# Side-chain changes in a minibinder against an Abi family protein

The binder covers a largely nonpolar helical surface, bordered by loops bearing charged residues, on an Abi family protein from Alphaproteobacteria. All structures and binding outcomes here are computed predictions, not experimental measurements.

Target sequence: MAESQVPYPYDAATIASLKASLSEPRFATYLAKARGNEAFAFALYLYNARLAKSFLFPLSVAEVTLRNAVDGVLLQLFGAAWHQDANFRDTVLTPESLSALDKAMQRARSIERSKVIAELTFDFWSNLFRNEYADLWRTKANVAFPGLAHGEGRHEIQSLVREINRLRNRVAHHEPILDMNVPDLHSKIIKLVELRSKVTVDWMRHHSTVSVVMRTRPNLAGSAPVTLASRADQRFEIVERTSTLVRLAREKAQTCAAFVCIDEGGVAGAITHQQLAHYIATKALEMDGVIDLGDHTVSDILNNPAVADGFRAVLAGSSFFDAVKILKEPKTRVVVAVNPDDGAPVGVVLRAHRRY

Starting binder: MEEERKKMIKLARKLLKLADRLEKNDSYYIDEELFEEFIRLVWKFFVLINDFDSGDDMKEASKLEKKINKMIDEIDKELD

The two are predicted to dock like this:
């Protein structure tokens, strides 16, 4: 059976016993997030467990990817027995990395490279991208990761593997991961694998359940639901129908996720960067490459029915998941969360940006 | 000038293609890095088209075109 779909009856005696068994300090973290609701705290505890479980496959692919990429380079530089090569061991490895290699050789009870490699952890492989190993990667980063763009190298890989290693360590030690940016971490795993092999990343993405599990995040029925306001992006800029596009372009476009148009009746529209880009590019083509952004306004963009019909205003206290369903409507590009008292925007949720 | 106008037309076509790619596939999503990079590309285009002056702007337009092409290629890989 998949994750349990039958409500579990939490009575007071059960709760007390579970709290004693699962450690009060560990549970207190979830209880704080649940604002004292113990049944909801257990739902968050179980959600954390499901989420950690869902990362086991992507983390395994990331580890094999990183291991094989590094092994391939070390094979080229130091030969089939690189783990025994005196130059590698004595002049390239830091003392900490050498110690880890020696422990792995001891655990393998074999000098065979494949068996030694199997005993090395993600921590060992990720540490080889630290600045101490800059010379190792000067000409070999693209060999290990053919997908690196011109000018990219060791630093780009280090930034990915450092964060993936933090996640992997928490999962391995059964530590909470709900305070981490889980969608970002999944993207970093995807990026690392993609830099090595498009075929492998397509296969991993097809079978990964991380996104499915993230959509099962529990909400508190009846008192503290996941509201639109709690998840909406607050990086929006308020504009008026008469606002010129030169004003938007100079000061606002770089710092916000979307523009929210306000008039006397409240939220009158919303404009995404895609819609803004489409309008300006279309007008530039119509004007043979010459356009004065001071002659164009927010109203001119909103006159396009595709833009006008592309937003929905939704009460900020509404269920976040119901708002996401609205974003799945074919025409809808942005949901604007509004305060019920005065109709003021408090956040936005974008269709093209689905990191919820 | 004739050369600058041609460059802006080419850039506008590329930006339009990018915007259309980002709208086209309901199953596609933009991770945070790609989304922020798109915002930066759109902003740079607005600065260029609004204040296009001369030779330094031609260099910036060429750099922007390369970045737009790179992002289109990244998105096309995701769609295929």
């Amino acid at each position: 059976m998949a994750e349990s779909q039958v409500p579990y009856p939490y009575d007071a005696a059960t709760i007390a016993s579970l709290k004693a068994s699962l450690s009060e300090p560990r549970f207190a973290t979830y209880l704080a997030k649940a604002r004292g609701n113990e049944a909801f705290a257990f739902a968050l505890y179980l959600y954390n467990a499901r989420l950690a479980k869902s990362f086991l496959f992507p983390l395994s692919v990331a580890e094999v990817t990183l291991r094989n990429a590094v092994d391939g380079v070390l094979l080229q530089l130091f030969g089939a027995a690189w783990h025994q090569d005196a130059n590698f061991r004595d002049t390239v490895l830091t003392p900490e990395s050498l110690s880890a290699l020696d422990k792995a050789m001891q655990r393998a009870r074999s000098i065979e490279r494949s068996k030694v490699i199997a005993e090395l952890t993600f921590d060992f492989w990720s540490n080889l991208f630290r600045n101490e190993y800059a010379d190792l990667w000067r000409t070999k980063a693209n060999v290990a990761f053919p997908g690196l763009a011109h000018g990219e190298g060791r630093h780009e890989i280090q930034s990915l593997v450092r964060e993936i290693n933090r996640l992997r360590n928490r999962v391995a030690h059964h530590e909470p991961i709900l305070d981490m940016n889980v969608p970002d971490l999944h993207s970093k795993i995807i990026k690392l694998v993609e830099l090595r092999s498009k075929v492998t990343v397509d296969w991993m993405r097809h079978h990964s359940t991380v996104s499915v599990v993230m959509r099962t995040r529990p909400n508190l029925a009846g008192s503290a639901p996941v509201t639109l306001a709690s998840r909406a992006d607050q990086r929006f800029e308020i504009v008026e129908r008469t606002s010129t596009l030169v004003r938007l372009a100079r000061e606002k476009a770089q710092t916000c996720a979307a523009f929210v148009c306000i008039d006397e009746g409240g939220v009158a529209g919303a404009i995404t960067h895609q819609q803004l880009a489409h309008y300006i590019a279309t007008k530039a083509l119509e004007m043979d490459g010459v356009i004065d952004l001071g002659d164009h306004t927010v109203s001119d963009i909103l006159n396009n029915p595709a833009v006008a019909d592309g937003f929905r205003a939704v009460l900020a206290g509404s269920s976040f998941f119901d708002a996401v369903k609205i974003l799945k409507e074919p025409k809808t590009r942005v949901v604007v969360a509004v305060n019920p008292d005065d109709g003021a925007p408090v956040g936005v949720v974008l269709r093209a940006h689905r990191r919820y | 000038m004739e050369e600058e106008r041609k460059k802006m037309i080419k850039l506008a076509r590329k930006l339009l293609k990018l915007a259309d790619r980002l709208e086209k596939n309901d199953s596609y999503y933009i991770d945070e890095e790609l989304f922020e990079e798109f915002i930066r590309l759109v902003w740079k285009f607005f600065v260029l088209i609004n204040d296009f002056d001369s030779g330094d702007d031609m260099k910036e337009a060429s750099k922007l075109e390369k970045k737009i092409n790179k992002m289109i290629d990244e998105i096309d890989k995701e769609l295929d």

Positions 1 to 80 refer to the binder, and residues numbered above 200 to the target. Each candidate is built from and compared with the incumbent, the best design so far.

## 1. Positions 5 and 32

With R to K at position 5 and E to Q at position 32, predicted association is favored over the starting design. Salt bridges to D288 and R235, respectively, disappear, while in the shifted pose W43 gains a hydrogen bond to H273 and packing against L276. This seating may outweigh the lost charge pairs. Both changes are carried forward.

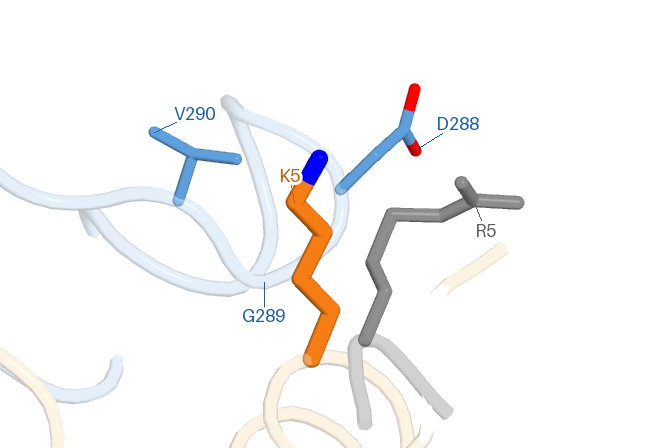
R to K at position 5 near D288, G289 and V290, with the old side chain gray, the new orange and target residues blue. These views use one predicted model apiece and draw its polar contacts as dashes; the description keeps to bonds found in a majority of the models.

## 2. Positions 8, 9 and 16

Changing M to K at position 8, I to L at position 9 and L to M at position 16 is expected to weaken binding greatly. On the first helix, K8 hydrogen-bonds to the G289 backbone but abandons A284, L9 loses G289, and M16 adds T282. Replacing nonpolar packing with a charge may be costly, although no change is isolated.

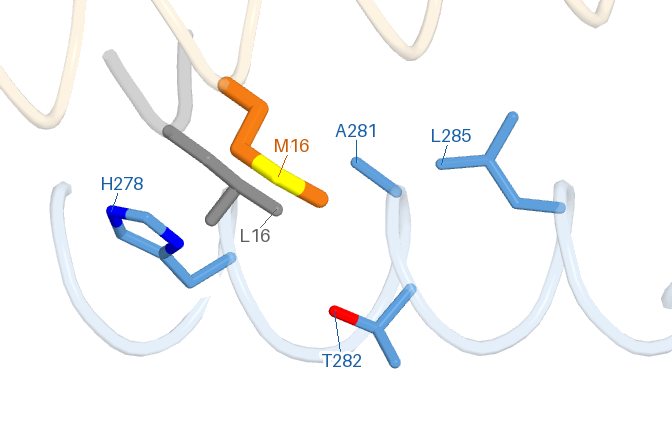
L to M at position 16, beside H278, A281 and T282.

## 3. Positions 8, 23 and 40

If the binder takes M to H at position 8, E to D at position 23 and R to M at position 40, predicted binding falls. D23 preserves the R333 salt bridge, but M40 leaves Q254. H8, like lysine, reaches the G289 backbone and loses A284, suggesting that flexible, nonpolar methionine fits better.

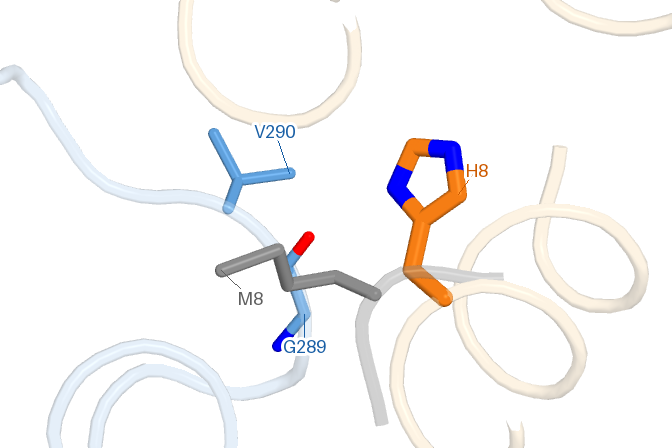
M to H at position 8, beside G289 and V290.

## 4. Positions 12, 25 and 47

With A to L at position 12, N to M at position 25 and V to Q at position 47, modelled association is on par with the incumbent. The larger L12 reaches A284 and G289 while M8 loses A284, possibly an even exchange. Q47 trades packing for a hydrogen bond to R250, and M25 makes no lasting contact. The incumbent stays.

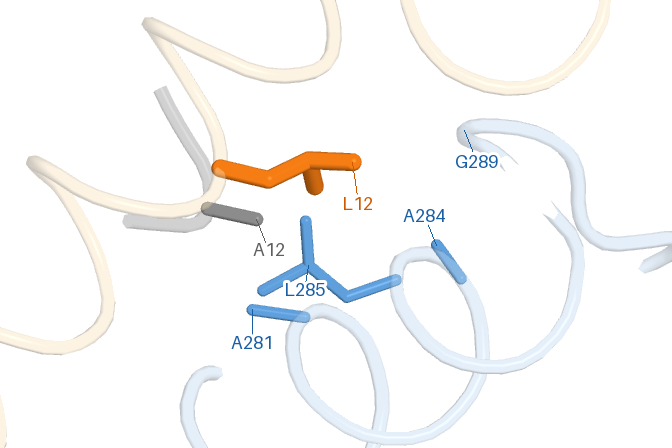
A to L at position 12, among A281, A284, L285 and G289.

## 5. Positions 26, 47 and 56

Changing D to E at position 26, V to L at position 47 and D to E at position 56 is expected to strengthen binding. In the binder's loop, the longer E26 retains the R351 salt bridge and adds packing against R351 and A352, while L22 and I30 gain contacts with H353. L47 keeps valine's partners, A249 and R250, and E56 lies outside the interface. A better-seated loop is a plausible cause, and all three changes enter the incumbent.

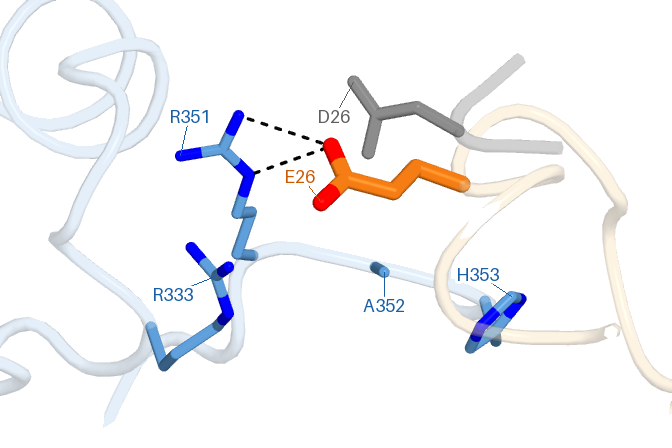
D to E at position 26, near R351, A352 and H353.

## 6. Positions 40 and 63

If R to Q at position 40 and K to R at position 63 are applied, predicted binding stays about level. Neither original residue steadily engages the target in the incumbent, and Q40 only grazes Q254 and T255, which probably explains the indifference. Neither change is kept.

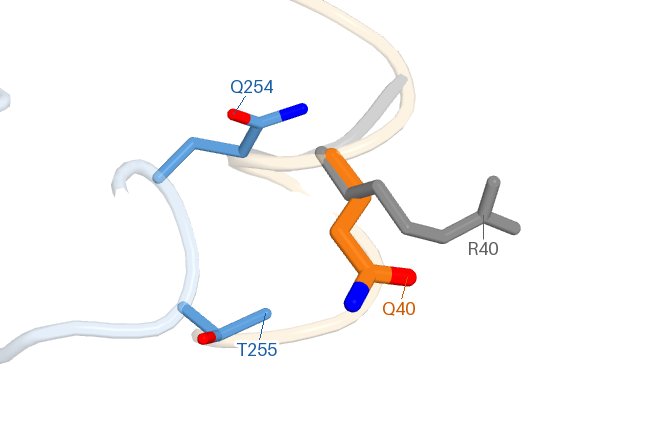
R to Q at position 40, near Q254 and T255.

## 7. Positions 9 and 43

For the candidate carrying I to K at position 9 and W to F at position 43, computed association roughly matches the incumbent's. K9 keeps its packing and adds a salt bridge to D288. F43 cannot hydrogen-bond to H273 but still lies against A249, L276 and I280. Gain and loss may cancel, and the incumbent stands.

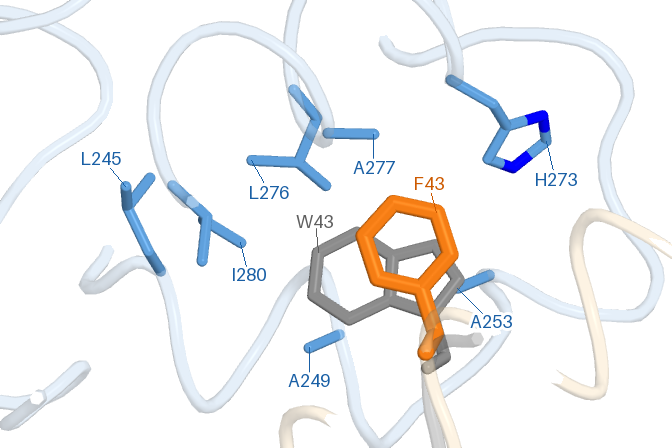
W to F at position 43, among A249, H273, L276 and I280.

## 8. Positions 43, 46 and 62

The expectation is that W to F at position 43, F to L at position 46 and S to R at position 62 weaken binding. F43 leaves L276 and I280 for the polar R250, E251 and Q254. L46 loses A277 and takes up A249, L276 and L293, while R62 remains off the interface. Shrinking two neighboring aromatics may unseat the second helix.

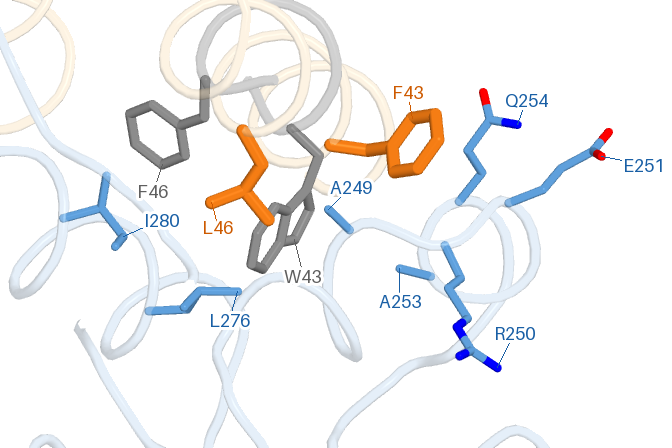
W to F at position 43 and F to L at position 46, near A249, Q254, L276 and I280.

## 9. Positions 17, 22 and 46

With K to E at position 17, L to M at position 22 and F to L at position 46, predicted binding declines. E17 has no stable partner, and L46 again leaves A277. M22 moves from H353 to Q274, and Y28 also loses its backbone hydrogen bond to H353. Leucine's new contacts at position 46 apparently do not compensate.

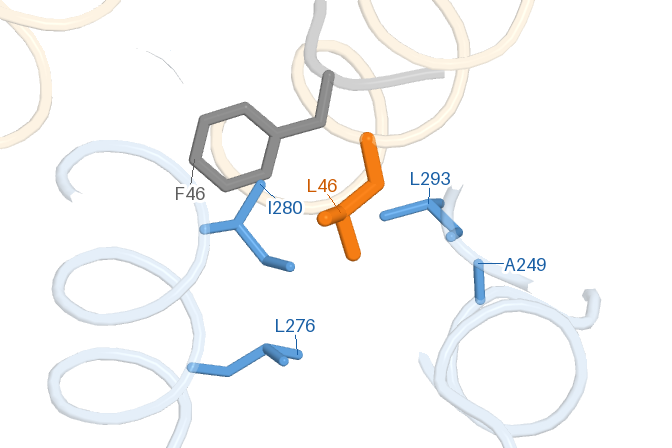
F to L at position 46, among A249, L276, I280 and L293.

## 10. Positions 9 and 40

With I to K at position 9 and R to Q at position 40, modelled association is strongly disfavored. K9 pairs with D288 but loses G289, M8 leaves A284, and the hydrogen bond from L22 to H353 disappears. Q40 stays unengaged. Both changes appeared in neutral candidates, and the contacts do not readily explain so large a loss.

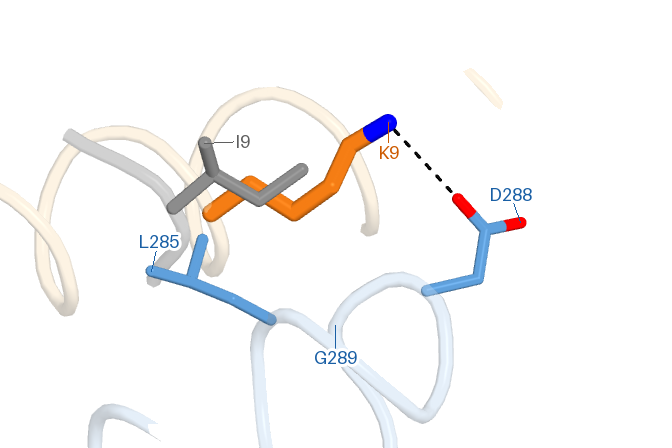
I to K at position 9, beside L285, D288 and G289.

## 11. Positions 9 and 23

Changing I to K at position 9 and E to D at position 23 is expected to weaken binding. The new residues form salt bridges to D288 and R333, respectively, yet E26 loses its bridge to R351, and L22 and Y28 their backbone hydrogen bonds to H353. The penalty may therefore arise around the binder's loop.

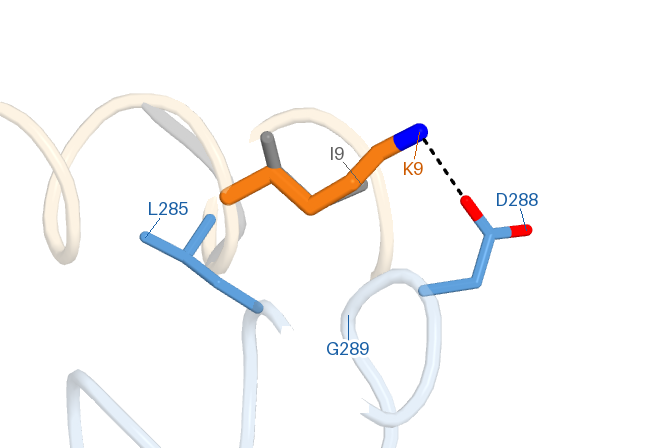
I to K at position 9, with L285, D288 and G289.

## 12. Positions 5, 36 and 49

If the binder takes K to L at position 5, E to K at position 36 and I to E at position 49, predicted binding drops sharply. No reliable placement emerges, so explanations rest on the old contacts. K5 lay against G289 and V290, E36 paired with R235, and I49 touched I291. Charge reversal beside arginine and a carboxylate beside isoleucine are both plausible liabilities.

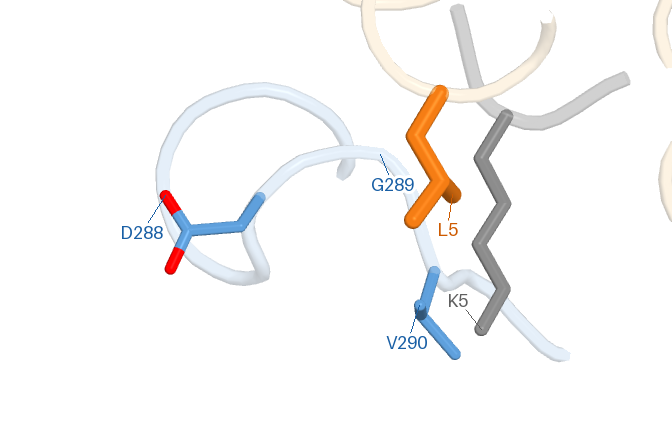
K to L at position 5, with D288, G289 and V290.

## 13. Positions 43 and 50

With W to F at position 43 and N to K at position 50, computed association falls far below the incumbent's. F43 loses H273, L276 and I280, while K50 merely brushes L293, whose backbone accepted a hydrogen bond from asparagine. The second helix seems to lose two anchors together.

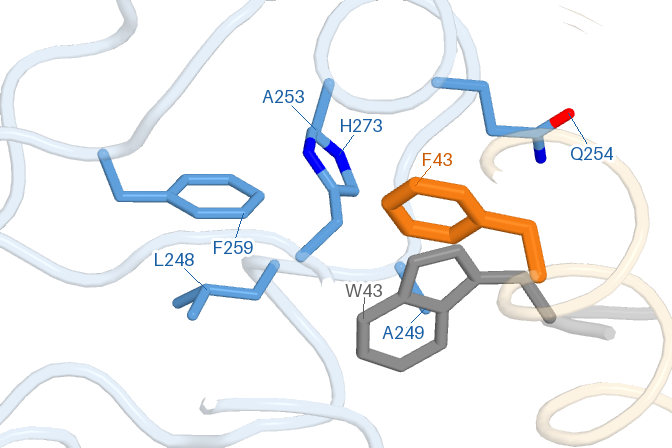
W to F at position 43, near A249, Q254 and H273.

## 14. Positions 16, 35 and 47

Changing L to E at position 16, F to M at position 35 and L to M at position 47 is expected to weaken binding severely. E16 keeps H278 but loses A281, and M47 retains only a glancing contact with A249. Position 35 is marginal either way. A charge at the formerly nonpolar position 16 is a likely contributor.

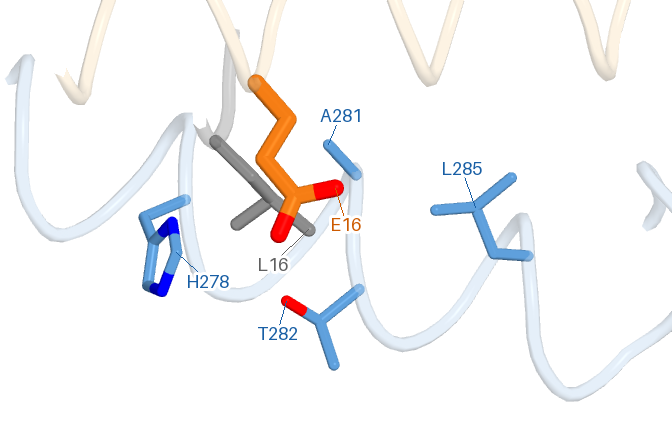
L to E at position 16, near H278, A281 and L285.

## 15. Positions 16 and 22

If L to F at position 16 and L to V at position 22 are applied, predicted binding falls steeply. F16 keeps H278 and A281, but V22 exchanges H353 for Q274, and K5, M8 and I9 each lose packing. The bulkier ring or the shorter, branched valine may displace the first helix.

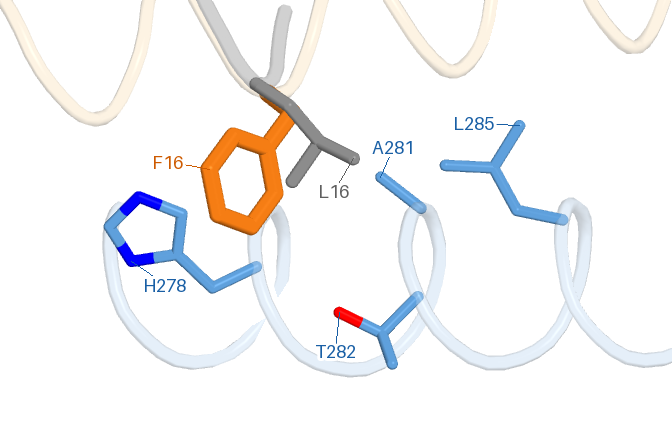
L to F at position 16, near H278, A281 and L285.

## The resulting design and its interface

Candidate 5 has the best predicted binding overall, carrying K5, E26, Q32, L47 and E56.

Final binder: MEEEKKKMIKLARKLLKLADRLEKNESYYIDQELFEEFIRLVWKFFLLINDFDSGEDMKEASKLEKKINKMIDEIDKELD

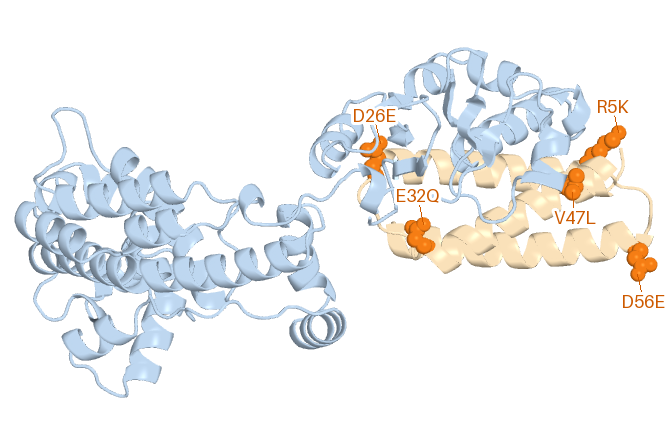
The final complex, with the target pale blue, the binder pale orange and side chains changed from the start as orange spheres.

The predictions favor nonpolar M8, I9 and L16 along the target's surface from H278 to G289. On the second helix they favor aromatic W43 and F46 against L276, A277 and I280, aliphatic L47 and I49, and the N50 amide at the L293 backbone. Acidic E23, E26, E36 and D51 meet R333, R351, R235 and R250, respectively, while the backbones of L22, Y28 and I30 hold H353.

Because changes came in groups, individual preferences remain inferences. The predictions generally discourage adding charge at nonpolar contacts, reversing the charge facing R235, shrinking the aromatic pair, and replacing M8, L16 or L22. An added salt bridge offers no assurance of better predicted binding when packing or the hold on H353 is lost.